Student: The target is a transcription elongation factor from Sphingomonadales: MTSIDDSSGLLMTADVLSGAQAVARGVARMFMRHDIMVLPEVSLRNRRRADLMGIDAKGQIVIVEIKVARSDLLGDAKWTEYLDYCDRFYWALPVGFDASPVEGPDFMPERTGLIIADAYDAEMVRAAATNALAPARRKTETMRLARRAMQRSAISDGWISPVRGQHEPDGY

The starting minibinder is: MTERQRRRREALEARLDAVREEVERSGDPEEEAEFQAVREAAKSPEALDRAFAIFRLLLRRVRARR

Folding the sequences together gives this model.
């Protein structure tokens, strides 16, 4: 049971999260302690959608891909397409997940990081190497993140309605 | 397994045992699951870094109950 007083309601507590949502929450909470701010479910210009995408205090862009099922991990042949959109890339897995595939060569362990998370927190098992984005790409993606965050804040504050597809930046 | 890896596993197992009663006393199935996940990961020397990471998650969870 969480510490939220109206946990009997359907507030977004750890008790009601899916496996992927729980991992996202733990990662985001750990990242925020390290001054890394992230948004969930960020659409990219290559038509992929990052599970988490964010920016650290030095302006470096991070992407985290969350895997909660082995078949999804082993079946994602196009994950390297995320590497063109971040300075650092991390796998994030729930506690108890068999992480051995992401330690093997098919998942580029010399470059990608590894995070283990529950709904409350996360731990860095392997740091990600920095492969710097071209400055123009970083500027573009920083701007896209800022605009998406402002849109989501406005929706959350009730300034605008969340209409699918009509309020996405750049027509996503 | 190297001797260094064996020493690391033994140290982790000792730390895990030190919190066993608190995990059992909690009755929390999530803490029990994390406790067992540490033990399972610690069986493989290649997974020791993950086992320590899971243990730190568990430890923070146990301490947050206080």
């Amino acid at each position: 049971m969480t510490s939220i007083d109206d946990s009997s309601g359907l507030l977004m507590t750890a008790d009601v999260l899916s496996g992927a949502q729980a991992v996202a929450r733990g990662v985001a909470r750990m990242f925020m302690r390290h001054d890394i701010m992230v948004l969930p479910e960020v659409s990219l210009r290559n038509r992929r959608r990052a599970d988490l995408m964010g920016i650290d205090a030095k302006g470096q862009i991070v992407i985290v891909e969350i895997k909660v099922a082995r078949s999804d991990l082993l079946g994602d042949a196009k994950w390297t397409e995320y590497l063109d959109y971040c300075d650092r890339f991390y796998w994030a897995l729930p506690v108890g997940f068999d992480a051995s595939p992401v330690e093997g060569p098919d998942f580029m362990p010399e470059r990608t990081g590894l995070i283990i998370a529950d709904a409350y927190d996360a731990e860095m098992v392997r740091a990600a190497a920095t492969n710097a984005l071209a400055p123009a790409r970083r500027k573009t993606e920083t701007m896209r993140l800022a605009r998406r965050a402002m849109q989501r804040s406005a929706i959350s504050d009730g300034w605008i309605s969340p209409v699918r597809g009509q309020h996405e930046p750049d027509g996503y | 397994m190297t001797e260094r890896q064996r020493r690391r596993r033994e140290a982790l197992e000792a730390r895990l045992d030190a919190v066993r009663e608190e995990v059992e006393r909690s009755g929390d199935p999530e803490e029990e699951a994390e406790f067992q996940a540490v033990r399972e990961a610690a069986k493989s020397p290649e997974a020791l870094d993950r086992a320590f990471a899971i243990f730190r998650l568990l430890l923070r969870r146990v301490r947050a109950r206080r």

Tutor: All structures and effects on binding here are computational predictions, not measurements.

Student: Should the binder substitutions L57->M, R60->N and R61->L be avoided?

Tutor: Together, yes: predicted binding drops sharply. Binder L57 rests against target strand residues I116, A117 and D121 to E123, while the two arginines pair with target D118, D121 and E123. The mutant cannot be placed reliably, plausibly because it loses two positive charges facing that acidic patch.

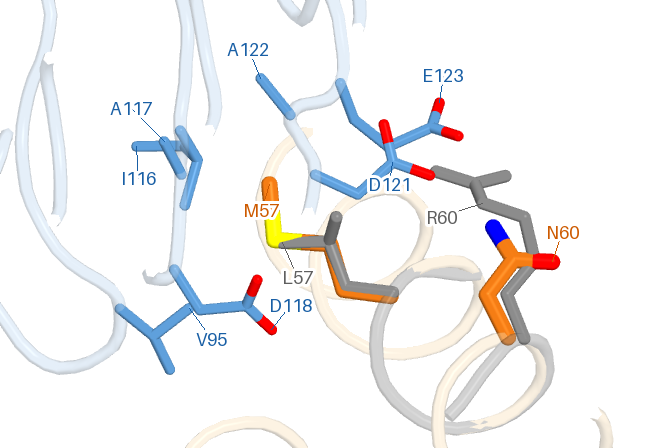
L57->M and R60->N overlaid on the earlier pose, with old side chains gray, new ones orange, and target residues including I116, D121 and E123 blue. These views use one predicted model apiece and draw its polar contacts as dashes; the text follows the consensus of the predictions, so the two can differ.

Student: Would E32->A with E34->F make the binder better?

Tutor: Probably not; it looks about unchanged, so the start remains the baseline. Position 32 makes no lasting contact either way. F34 keeps the contact with target V95 and replaces a like charge near target D118 with packing, but binder L57 loses target A117.

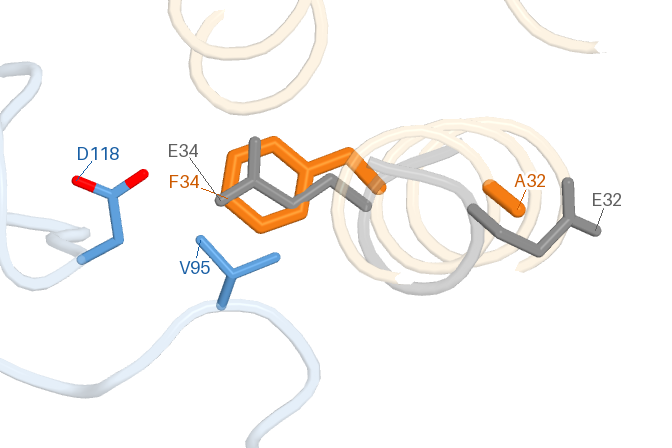
E34->F and E32->A, with target V95 and D118.

Student: Does E34->R with R60->K compromise recognition of the target?

Tutor: Yes, predicted recognition suffers badly. R34 gains a salt bridge to target D118 while binder R61 loses its own, suggesting competition. K60 keeps the bridges to target D121 and E123, but loses the hydrogen bond to the target's A122 backbone.

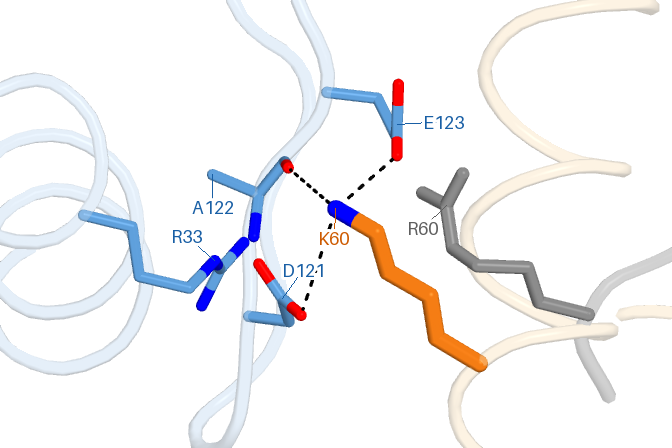
R60->K, with target R33, D121, A122 and E123.

Student: Is the E34->K, R56->P mutant expected to bind less well than the baseline?

Tutor: Yes, much weaker binding is predicted, with no dependable pose. Proline removes R56's salt bridge to target E123 and probably disrupts the binder's third helix. The lysine's share is unclear.

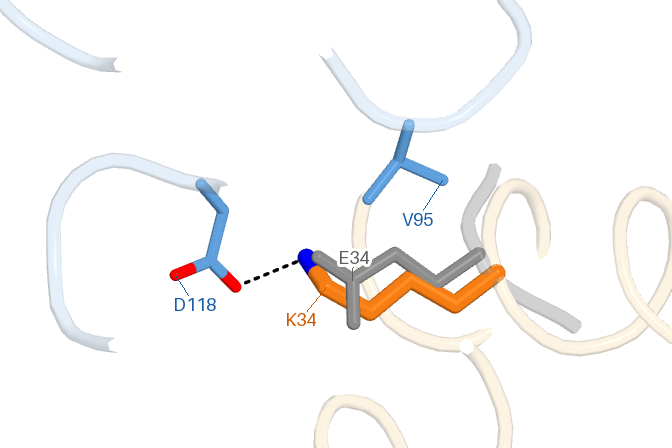
E34->K, with target V95 and D118.

Student: Is the R50->E, A53->E mutant an improvement?

Tutor: No, it is predicted to be a big step backward, and its placement is uncertain. In the baseline, R50 pairs with target E103 and A53 lies against target E123, so both new glutamates may be repelled.

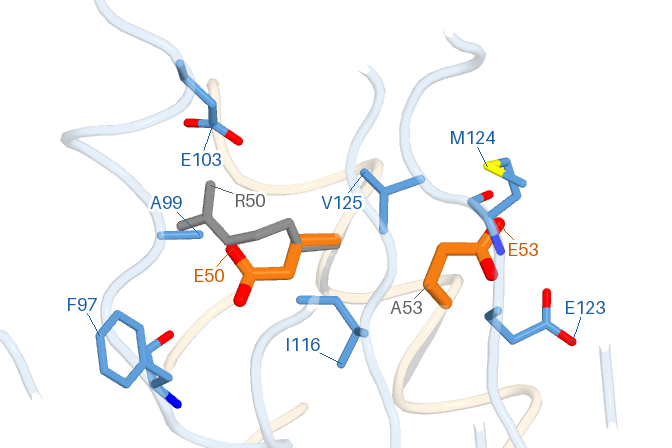
R50->E and A53->E overlaid on the earlier pose, with target A99, E103 and E123.

Student: Does R50->A with R61->V favour or disfavour binding?

Tutor: It strongly disfavours predicted binding, and no clear pose emerges. Small neutral side chains cannot replace the salt bridges to target E103 and D118, and valine may not reach target Y120 as R61 does.

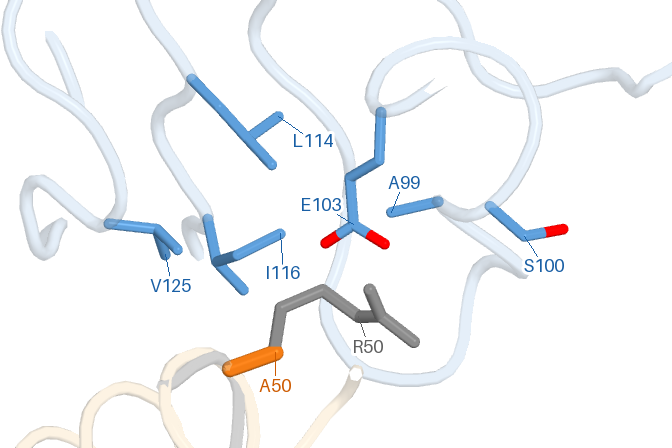
R50->A overlaid on the earlier pose, with target A99 and E103.

Student: Should D17->E, A42->E and R60->K be avoided?

Tutor: No, together they boost predicted binding and become the baseline. Positions 17 and 42 have no steady target partner, and K60 again bridges target D121 and E123, trading the backbone hydrogen bond for packing against D121. These contacts don't explain the gain, but lysine's acceptance here casts suspicion on E34->R in the earlier pair.

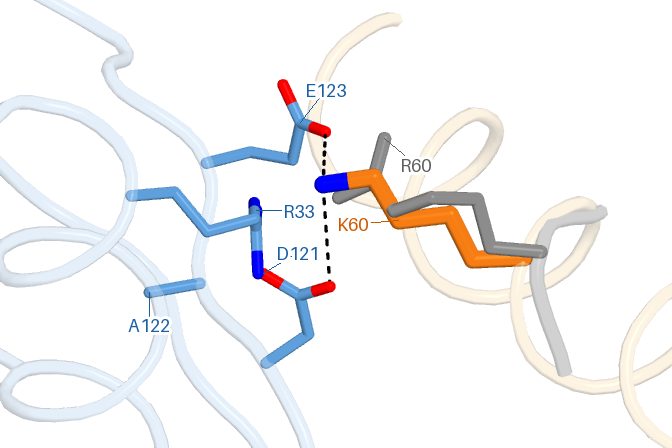
R60->K, with target R33 and D121 to E123.

Student: Would E34->H with L59->E make the binder better?

Tutor: Probably, yes, and both join the baseline. H34 still touches target V95, and it packs against and hydrogen bonds to target D118, where glutamate put a like charge. That is a plausible cause, although L59->E, with no regular contact, may also contribute.

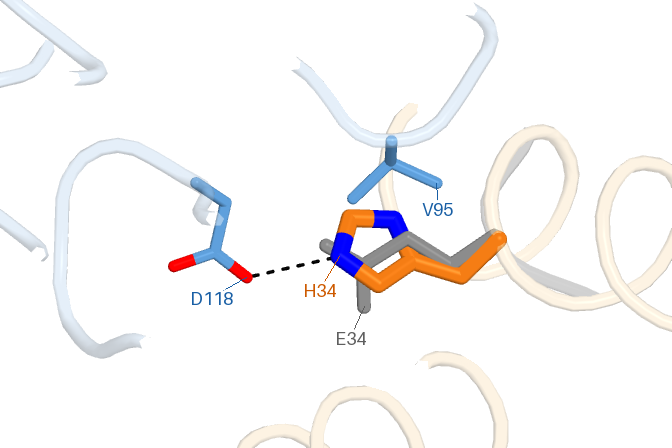
E34->H, with target V95 and D118.

Student: Does R9->L with R50->T compromise recognition?

Tutor: No, predicted recognition is essentially unaffected, and the baseline stays. Position 9 lies outside the interface. The baseline's R50 touches target A99, I116 and V125 and bridges to E103, whereas T50 keeps only I116, so that bridge seems dispensable.

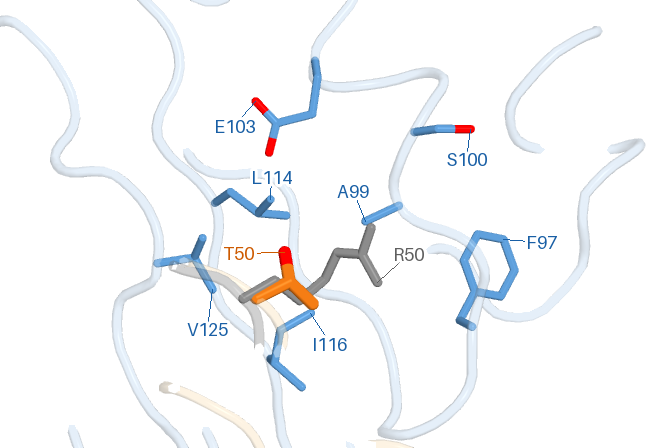
R50->T, with target A99, E103, I116 and V125.

Student: Would weaker binding be expected from H34->V with L57->V?

Tutor: Yes, far weaker binding is predicted, without a trustworthy pose. V34 cannot hydrogen bond to target D118 as histidine does, and V57 is probably too short to fill leucine's place on the target strands.

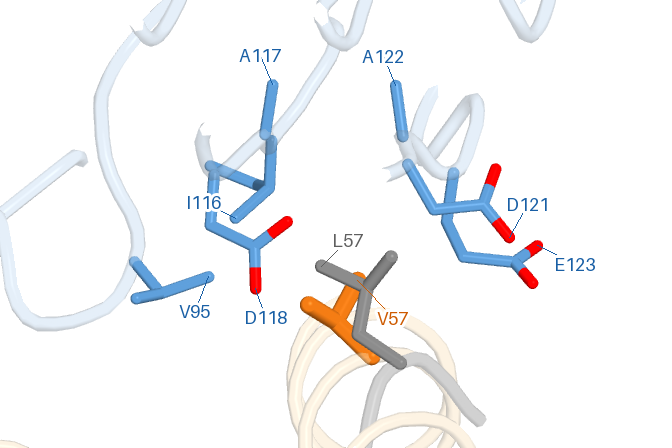
L57->V, with target I116, A117 and D121 to E123.

Student: Does the D49->Q, I54->N mutant improve on the baseline?

Tutor: No, it is a large predicted setback, with no settled pose. D49 only grazes target V125, whereas I54 sits against target V95. Putting polar asparagine at that hydrophobic contact is the likelier problem.

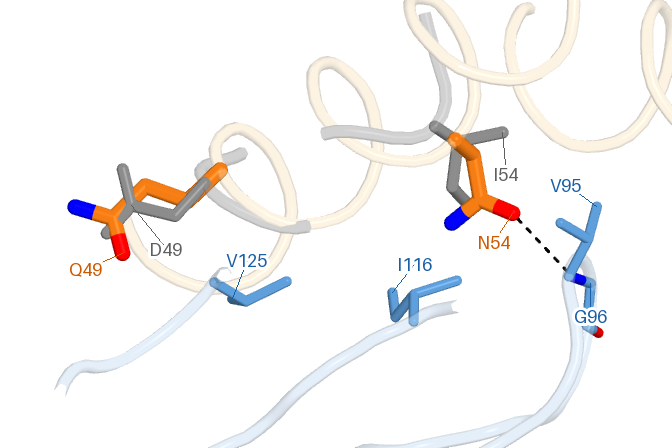
I54->N and D49->Q, with target V95, I116 and V125.

Student: Comment on whether H34->S with D49->E favours or disfavours binding.

Tutor: It heavily disfavours modelled binding. Position 49 still just brushes target V125. S34 hardly reaches target V95 and loses target D118, as does binder R61's salt bridge. Serine seems too small to support this region.

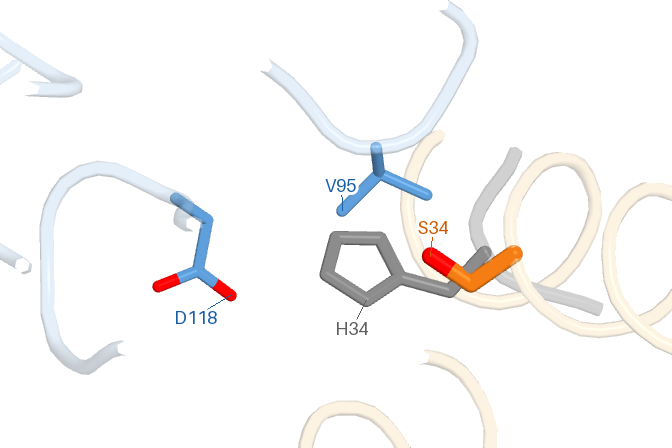
H34->S, with target V95 and D118.

Student: Should A53->V, R56->E and L57->I be avoided?

Tutor: As a set, yes: predicted binding falls steeply. V53 packs more fully than alanine, against target I116, E123 and V125. However, E56 forfeits the bridge to target E123, and I57 gains target V95 while losing A117, D121 and A122. The added packing apparently cannot compensate.

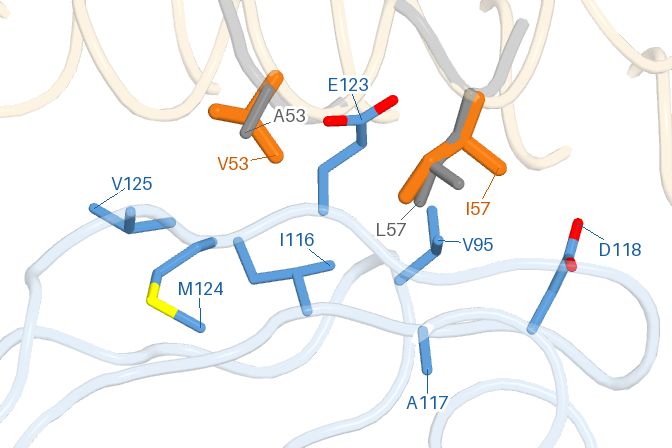
L57->I and A53->V, with target V95, I116, E123 and V125.

Student: Would R56->A with R61->P make the binder better?

Tutor: Probably not; it looks far worse and has no reliable placement. The arginines that bridge to target E123 and D118 are gone, and proline may also distort the helix.

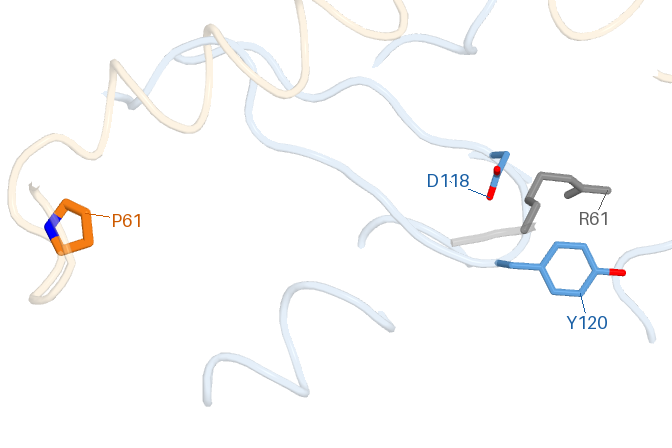
R61->P overlaid on the earlier pose, with target D118 and Y120.

Student: Does E31->L with R50->T compromise recognition?

Tutor: No, predicted recognition improves, making this the baseline. T50 again keeps only target I116, position 31 makes no steady contact, and binder E30 now lies near the like-charged target D118. Since R50->T is neutral alongside R9->L, E31->L may be responsible, but the contacts don't show why.

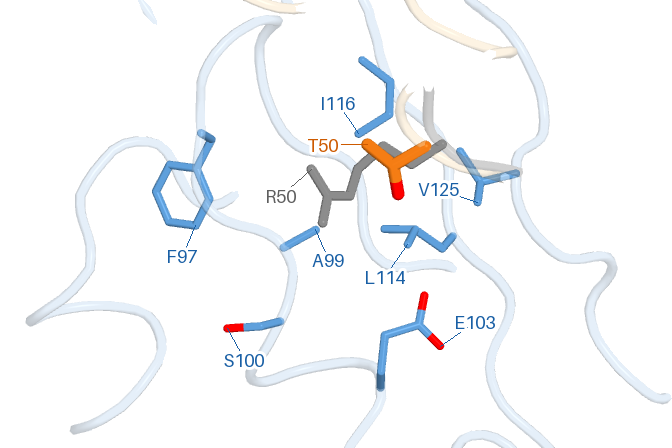
R50->T, with target A99, E103 and I116.

Student: Is the T50->Y, L57->R mutant predicted to bind less well?

Tutor: Yes, much weaker binding is expected. Y50 adds contacts with target A99, V125 and the F97 backbone. R57 bridges to target D118 but leaves I116 and A117, while binder K60 loses target D121 and binder H34 stops packing against target D118. Arginine seems to unsettle the arrangement around leucine's site.

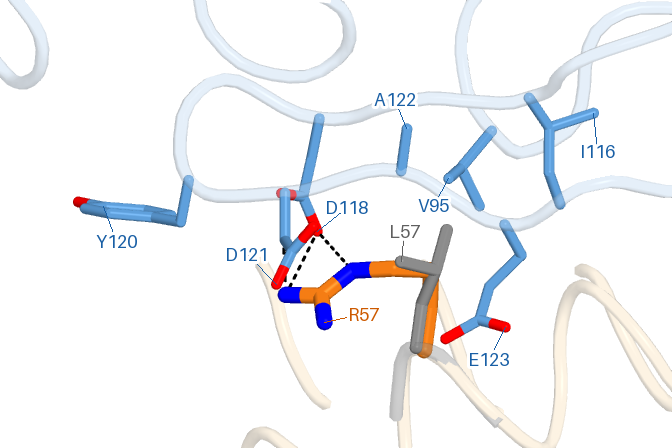
L57->R, with target I116, D118 and D121.

Student: Is the A53->L, R61->L mutant an improvement?

Tutor: No, it is a major predicted step backward, and the pose is unresolved. L61 cannot keep arginine's bridge to target D118, and L53 may crowd target E123 and V125, which alanine only skims.

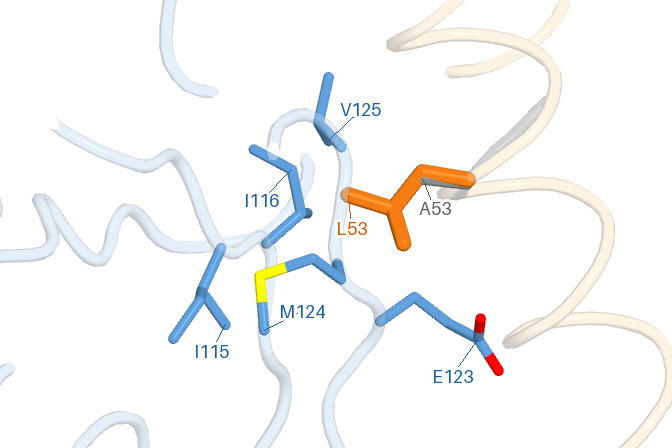
A53->L overlaid on the earlier pose, with target I116, E123 and V125.

Student: Which design is best overall?

Tutor: The one carrying D17->E, E31->L, E34->H, A42->E, R50->T, L59->E and R60->K. It has a confidently modelled interface and is predicted to bind far better than the start.

Its sequence is: MTERQRRRREALEARLEAVREEVERSGDPELEAHFQAVREAEKSPEALDTAFAIFRLLEKRVRARR

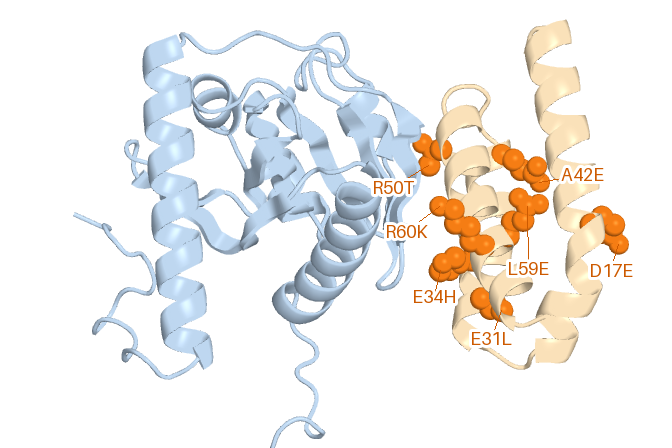
The final complex, with the target pale blue, the binder pale orange and side chains that differ from the start as orange spheres.

Student: What does this target want from a binder?

Tutor: The predictions favour a hydrophobic centre flanked by positive charges. On the binder's third helix, L57 covers the target strands around I116 and A122, and I54 meets target V95. Binder R56, K60 and R61 pair with the target's acidic E123, D121 and D118. On the second helix, histidine at 34 suits target V95 and D118, offering both packing and a hydrogen bond. Position 50 accepts arginine or threonine.

The predictions argue against proline in the third helix, losing the positive charges at 56, 60 or 61, placing acids opposite target E123, making 54 polar, shrinking 34 or replacing L57. Every mutant combines substitutions, so each single-position preference remains an inference.